# Design review: a nanobody against a bacterial Sel1 repeat family protein

Target sequence, possibly one domain of the protein: MSGRGALVTNRFGWRWLLAAMMVLLSCPFSSAFADPSSRHQLQALAGQGDANAQWMLGQALLTGSLGETDEAEAVRWLQLAADQGHVLAQRDMGMLYEQGQGVTQDVLEAFFWYSLASRQDSSRARLRRDALAAMLTVEQHEAIAARLKGWRPRK

Starting nanobody: QVQLQESGGGLVAAGGSLRLSCAASGNISDAAFVGWYRQAPGKERELVASITSAGETYYADSVKGRFTISRDNAKNTVYLAMASLKPEDTAVYYCAALFLYDDDDDDYGLDIYFYWGQGTQVTVSS

The two are predicted to dock like this:
Amino acid sequence: MSGRGALVTNRFGWRWLLAAMMVLLSCPFSSAFADPSSRHQLQALAGQGDANAQWMLGQALLTGSLGETDEAEAVRWLQLAADQGHVLAQRDMGMLYEQGQGVTQDVLEAFFWYSLASRQDSSRARLRRDALAAMLTVEQHEAIAARLKGWRPRK
Amino acid sequence: QVQLQESGGGLVAAGGSLRLSCAASGNISDAAFVGWYRQAPGKERELVASITSAGETYYADSVKGRFTISRDNAKNTVYLAMASLKPEDTAVYYCAALFLYDDDDDDYGLDIYFYWGQGTQVTVSS
Repeated sequence: MSGRGALVTNRFGWRWLLAAMMVLLSCPFSSAFADPSSRHQLQALAGQGDANAQWMLGQALLTGSLGETDEAEAVRWLQLAADQGHVLAQRDMGMLYEQGQGVTQDVLEAFFWYSLASRQDSSRARLRRDALAAMLTVEQHEAIAARLKGWRPRK
Repeated sequence: QVQLQESGGGLVAAGGSLRLSCAASGNISDAAFVGWYRQAPGKERELVASITSAGETYYADSVKGRFTISRDNAKNTVYLAMASLKPEDTAVYYCAALFLYDDDDDDYGLDIYFYWGQGTQVTVSS
């Protein structure tokens, strides 16, 4: 099974996508199964610092879509993407800390990552941030606010 | 900016019920959460129950099963229904709301605002 792309859809449209679309799209998430060259390509891009590739690899390690799962390794890749400002990776880091999946559960860390994702209009992250807000003391809120104020995405 | 007004407190016999109301001057559905706190004589203020913007609720162990928090967005009001009251529930009850806003001075910062009501006394006689 491989959903596909570079060639055009019919003879009127095909010529405009010949070179560009062959490589990409359909990502990742679909229950598409591991193609060894696609897996190697994803790992190479993630290793080169591509934030979307890091997020995709982390997701695959959580779901097993490229083979076996590895939650600890998934956290490492998602952390790298989240540090670069990748909104879905930040939301995922919030979820992993909230649930203690691949990391020790930590409501403060979950609140921090959900807060970053919510600034980029992740409505799911905003709802989870608000839910966790009740669990923090005033002092903990102040500490997180201070941490957020100086935070910048890594380049 | 937001004012909170509690009502519904009073004197009640042990085993009785009360319903507290917290009416807000601002849009209460925009709050990250609204909570009921209480402060008994000689004790620190403690969170009793809260409800988040998504409708998730929290209850302190001491009141779980006896108290119910709810929100009526149309009336811009949050309620605390208190049943099976005990003398140890005697306290001043405060409504509080937490608002989280984007920090205008920082791309990722949050401004955090807690608003408090004036409190309403609940006294449970033994």

Numbering runs sequentially along each chain, without an antibody scheme. All structures and binding effects here were predicted by computation, and none was measured in a laboratory.

The site was a largely helical surface spanning target residues F111 to P153. The nanobody's CDR1 and CDR2 sat near the target's R128 to A134. Its long CDR3 laid hydrophobic side chains against the target's F111, H141 and L148, and brought a run of aspartates to its basic R119, K149 and R152. Each variant was made from the best design so far, the incumbent.

## CDR2 and the CDR3 contact at position 110

T52→P + D107→Y, in CDR2 and CDR3, left the modelled interface about as good as before. Proline only grazed the target's A131, where threonine had rested. Tyrosine kept the backbone hydrogen bond to the target's R119 and added packing there, but binder residues E56 and D103 lost their salt bridges. Gains and losses may have cancelled, and neither mutation was kept.

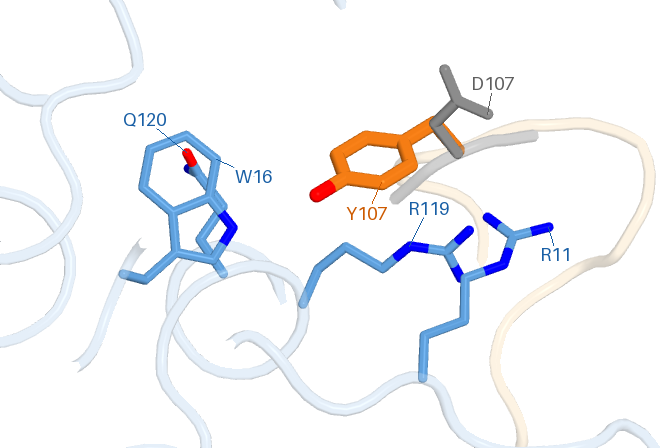
D107→Y near target R119 and Q120, with the old binder overlaid on the new pose, the old side chain gray, the new one orange and target residues blue. The close-ups each come from a single predicted structure, whose polar contacts are dashed; only those that persist from model to model count as bonds in the text.

S53→T in CDR2 was expected to make little difference and was not adopted. Serine's hydrogen bond to the target's D130 faded to a marginal contact, while binder D106 gained one to the backbone of target G150.

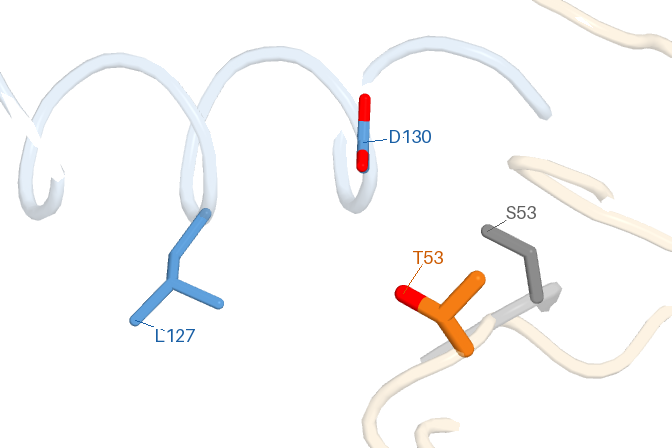
S53→T beside target L127 and D130.

With L110→F in CDR3, the modelled interface deteriorated sharply. Leucine had lain against the target's L148, whereas the variant could not be placed reliably on the target. The aromatic ring was perhaps too bulky for that space.

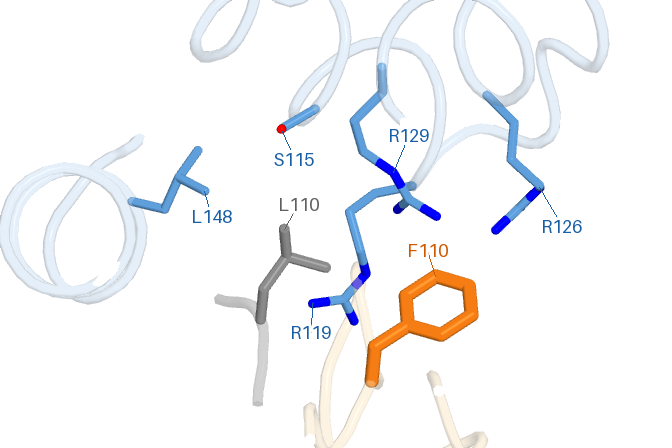
L110→F, overlaid on the earlier pose, among target S115, R119, R129 and L148.

L110→N was expected to hurt badly as well, so leucine stayed. Again no dependable pose emerged. Asparagine is close to leucine in size but polar, which suggests that the spot beside the target's L148 needed hydrophobic character as well as a suitable size.

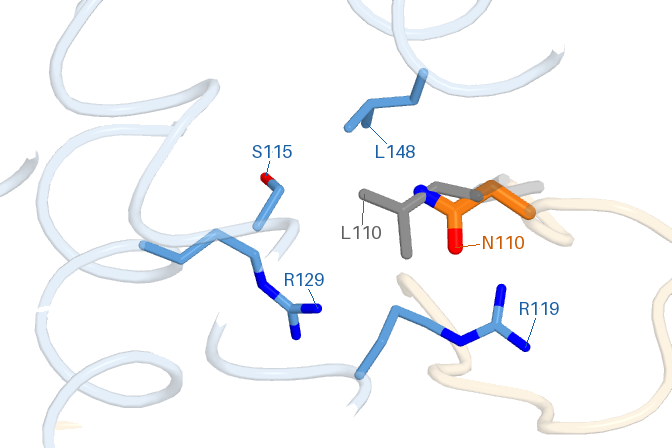
L110→N, overlaid on the earlier pose, with target S115, R119, R129 and L148.

Back in CDR2, S53→N left the prediction essentially unchanged, and the incumbent stood. Asparagine made no lasting contact with the target. Two replacements had now given up the hydrogen bond to target D130 without clear cost, so that bond probably contributed little.

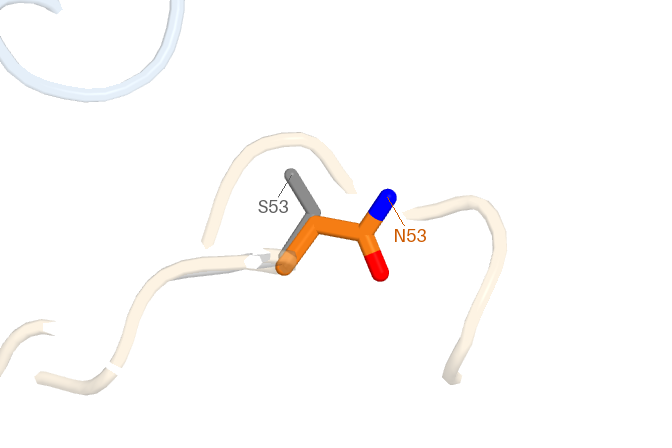
S53→N, with the old binder overlaid on the new pose and no target residue near enough to draw.

## The acidic stretch of CDR3 and the flanking loops

The CDR3 mutation D103→E was expected to hurt and was dropped. Glutamate preserved the salt bridge to the target's K149, but binder D106 lost its backbone hydrogen bond, packing and salt bridge with target R119, K149 and R152, respectively. One extra methylene may have displaced the neighbouring loop even though the charge was conserved.

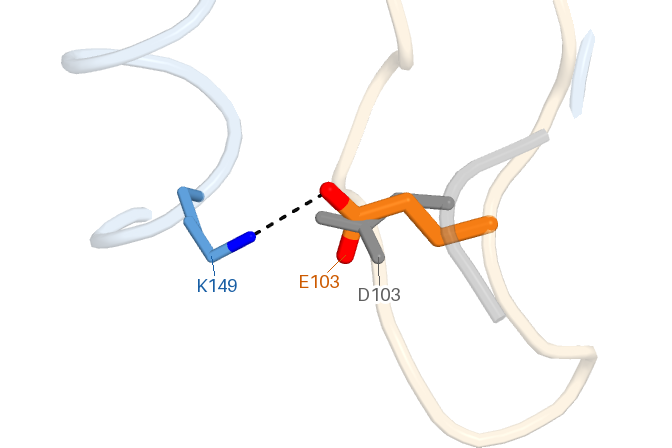
D103→E facing target K149.

Y58→L, in CDR2, improved the modelled interface and became the incumbent. Tyrosine had found no consistent partner, while leucine settled against the target's M135. A compact aliphatic side chain plausibly suited the nonpolar methionine better than a long, hydroxyl-tipped ring did.

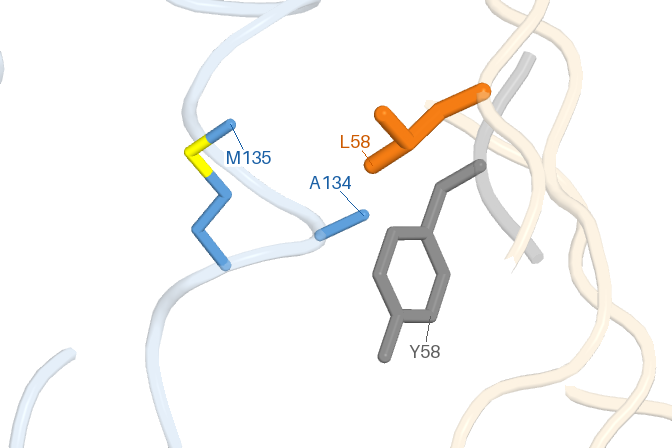
Y58→L next to target A134 and M135.

A32→Y + D103→Y, in CDR1 and CDR3, caused a severe deterioration in the model and was discarded. Alanine had sat against the target's D130, and aspartate had made a salt bridge to its K149 and a backbone hydrogen bond to its R119. The variant had no reliable pose. Crowding and lost charge were both possible causes, and the two could not be separated.

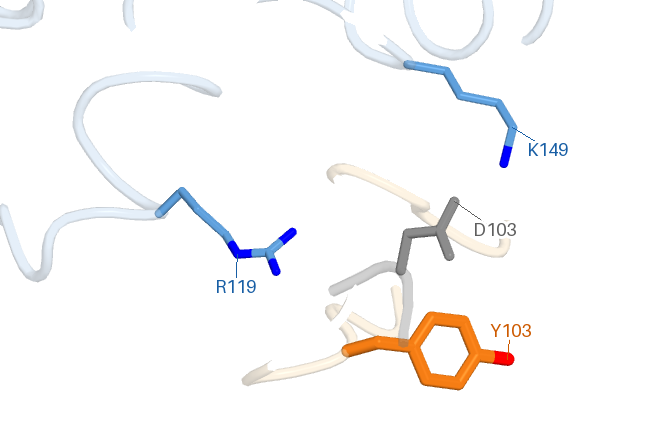
D103→Y, overlaid on the earlier pose, near target R119 and K149.

## The nonpolar patches around target L148 and A134

L110→I in CDR3 was expected to help and was carried forward. Isoleucine retained leucine's contact with the target's L148 and also reached its A145. Elsewhere, binder Y108 gained contact with target Q120, and binder D103 lost its backbone hydrogen bond to target R119. Moving the branch point while keeping size and hydrophobicity may have refined the fit in this version of the loop.

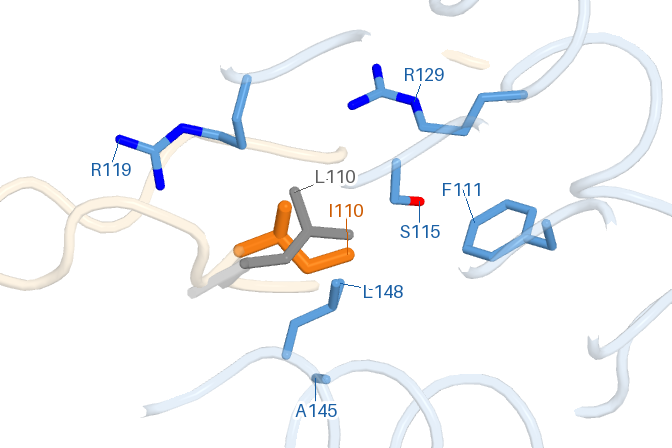
L110→I among target F111, S115, R119, A145 and L148.

The modelled interface held level under F33→M in CDR1, and phenylalanine stayed. The ring had touched the target's A133 and A134, whereas methionine reached only the latter. Binder E56 also picked up contact with target A131. Either hydrophobic side chain seemed adequate over these small alanines.

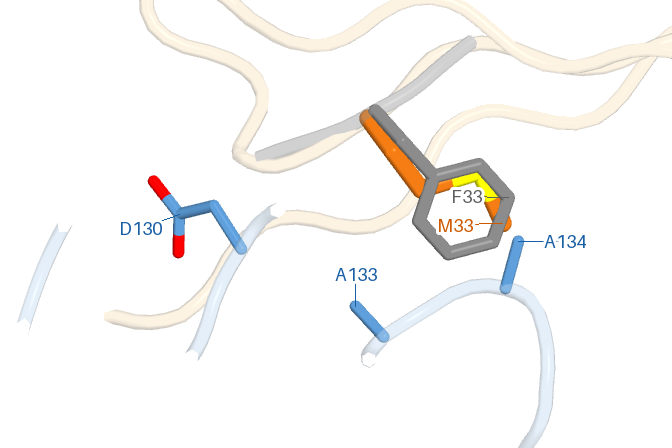
F33→M over target D130, A133 and A134.

S50→G in CDR2 made the modelled interface deteriorate and was rejected. Serine had only brushed the target's A134, and glycine made no stable contact. However, binder F33, L47 and L58 lost their respective contacts with target A133, A134 and M135, despite gains by binder S53 and L98. Serine may have supported its neighbours in a way that flexible glycine could not.

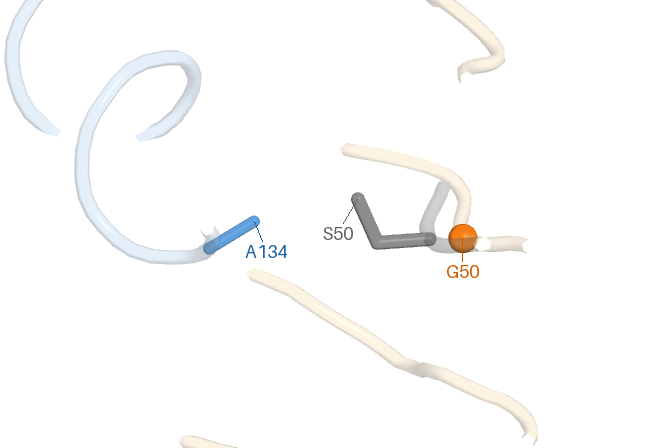
S50→G near target A134.

## CDR3 along target R119 and H141

D102→E + F114→W, both in CDR3, was expected to hurt greatly and was not kept. Glutamate maintained the packing and salt bridge with the target's R119, and tryptophan still met its V138 and H141. Elsewhere some contacts formed, while binder D106 lost target K149 and G150, and binder L47 lost target A134. These mixed changes did not explain so large a drop or show which mutation caused it.

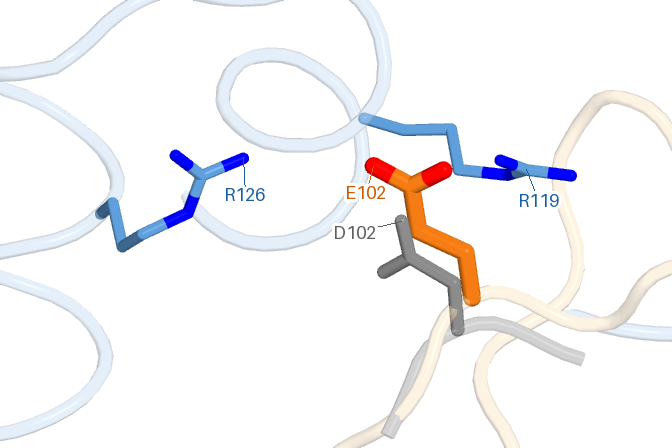
D102→E beside target R119 and R126.

With D102→P + D107→P in CDR3, the modelled interface improved, and the pair entered the incumbent. P102 gave up the salt bridge to the target's R119 but still leaned on that residue. P107 kept its backbone hydrogen bond to the same arginine and added contact with target R152. Proline restricts the backbone and may have steadied the loop's bound shape, though neither mutation was tested alone.

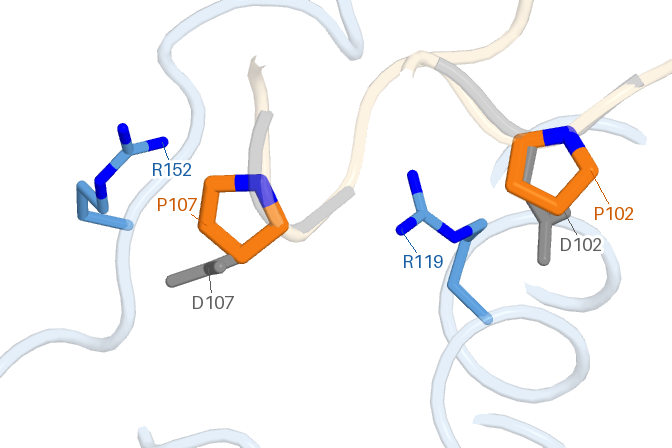
D102→P + D107→P with target R119 and R152.

F33→W + D106→W, in CDR1 and CDR3, was expected to do serious harm and was set aside. The variant gave no trustworthy pose. Phenylalanine had covered the target's A133 and A134, while aspartate had engaged its R119, K149, G150 and R152. Losing so well-connected an acid was a plausible cause, but so was the larger ring at position 33.

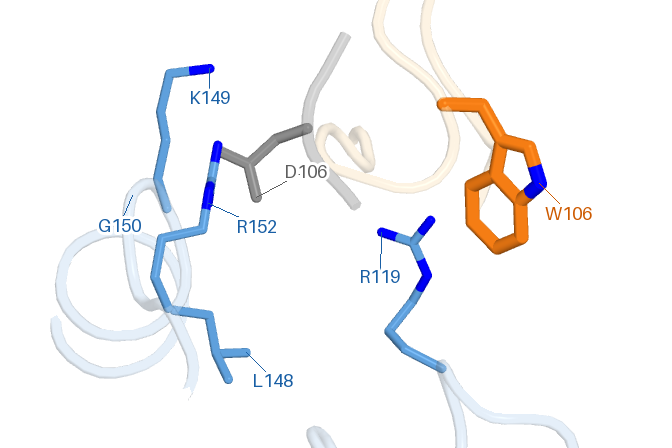
D106→W, overlaid on the earlier pose, among target R119, K149, G150 and R152.

Further along CDR3, I112→P improved the modelled interface and was retained. Isoleucine had contacted the target's H141, E142 and A145, and proline kept H141 and A145. Binder I110 exchanged target A145 for S115 and R119, and binder F114 gained contact with target H141. The benefit may have come from how proline positioned its neighbours.

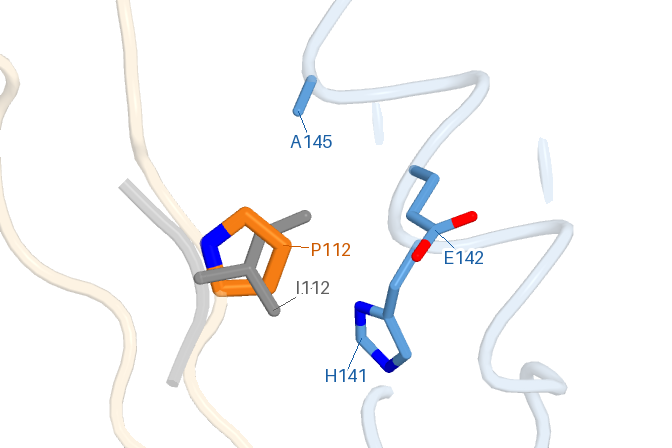
I112→P against target H141, E142 and A145.

## CDR3 around target S115 and R129

The modelled interface deteriorated with P102→W + D103→Q, leaving the incumbent in place. Tryptophan touched the target's S118 as well as R119, but neutral glutamine lost the salt bridge to its K149. Binder D106 and G109 also lost their backbone hydrogen bonds to target R119. The added bulk apparently could not make up for these polar interactions.

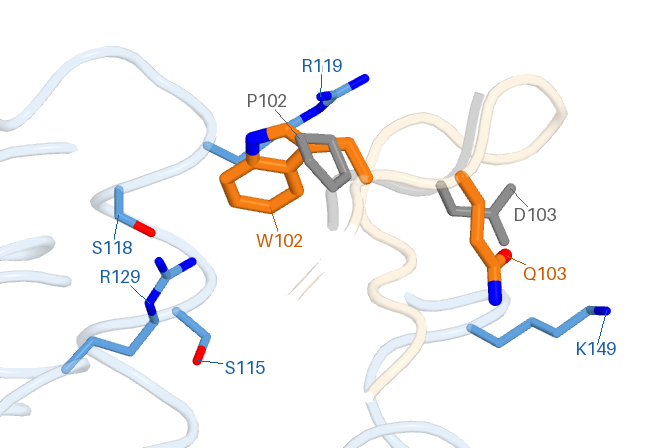
P102→W + D103→Q near target S118, R119 and K149.

L100→D was expected to hurt severely, and leucine was kept. It had nestled against the target's F111 and R129, while the aspartate variant could not be positioned with confidence. Despite the nearby arginine, this spot probably called for nonpolar packing, since burying a carboxylate strips away its water.

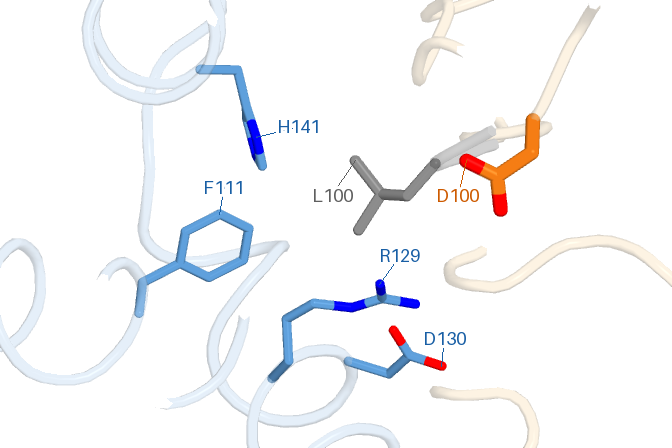
L100→D, overlaid on the earlier pose, with target F111, R129, D130 and H141.

I110→L, a return to the starting residue, was expected neither to help nor to hurt, so isoleucine remained. Leucine kept the contacts with the target's S115, R119 and L148 and added its R129. Isoleucine's earlier advantage may have depended on the surrounding loop, which had since acquired three prolines.

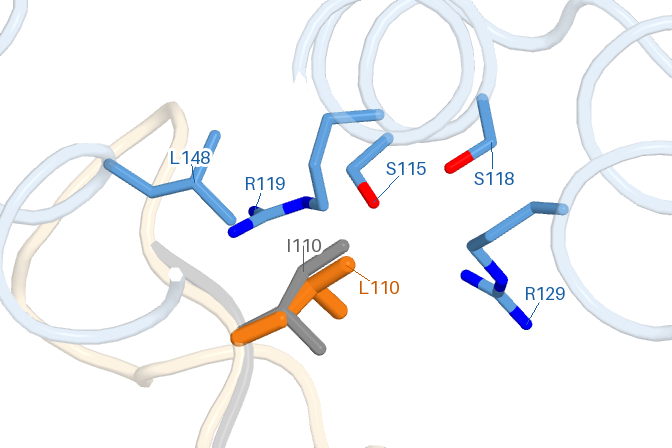
I110→L among target S115, R119, R129 and L148.

## The interface as a whole

The best design carried Y58→L + D102→P + D107→P + L110→I + I112→P. Its interface was modelled with confidence and was predicted to be far better than that of the starting nanobody.

Its sequence: QVQLQESGGGLVAAGGSLRLSCAASGNISDAAFVGWYRQAPGKERELVASITSAGETLYADSVKGRFTISRDNAKNTVYLAMASLKPEDTAVYYCAALFLYPDDDDPYGIDPYFYWGQGTQVTVSS

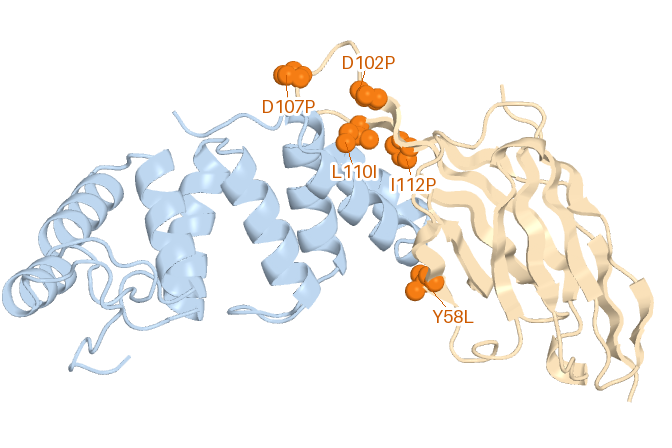
The whole final complex, with the target pale blue, the binder pale orange and side chains that differ from the start as orange spheres.

The predictions favored medium-sized aliphatic side chains on the binder: L100 against target F111 and R129, isoleucine or leucine at 110 against target L148, and L58 against target M135. They also favored prolines in CDR3, at 112 and at 102 and 107 as a pair. Binder Y108 covered target L116, W151 and P153 but was never varied, and binder F114 met target V138 and H141.

The preferred polar contacts joined binder D103 and D106 to target K149 and R152, with backbone hydrogen bonds from binder positions 106, 107 and 109 to target R119. Binder position 53 tolerated threonine or asparagine, and 33 tolerated methionine.

The predictions argued against aspartate at binder position 100, an aromatic or polar residue at 110, a longer acid at 103 and glycine at 50. Every variant that introduced tryptophan also fared worse, although each carried a second mutation. Overall, they favored compact hydrophobic contacts and a constrained CDR3 that kept its short acidic side chains facing the target's basic loop.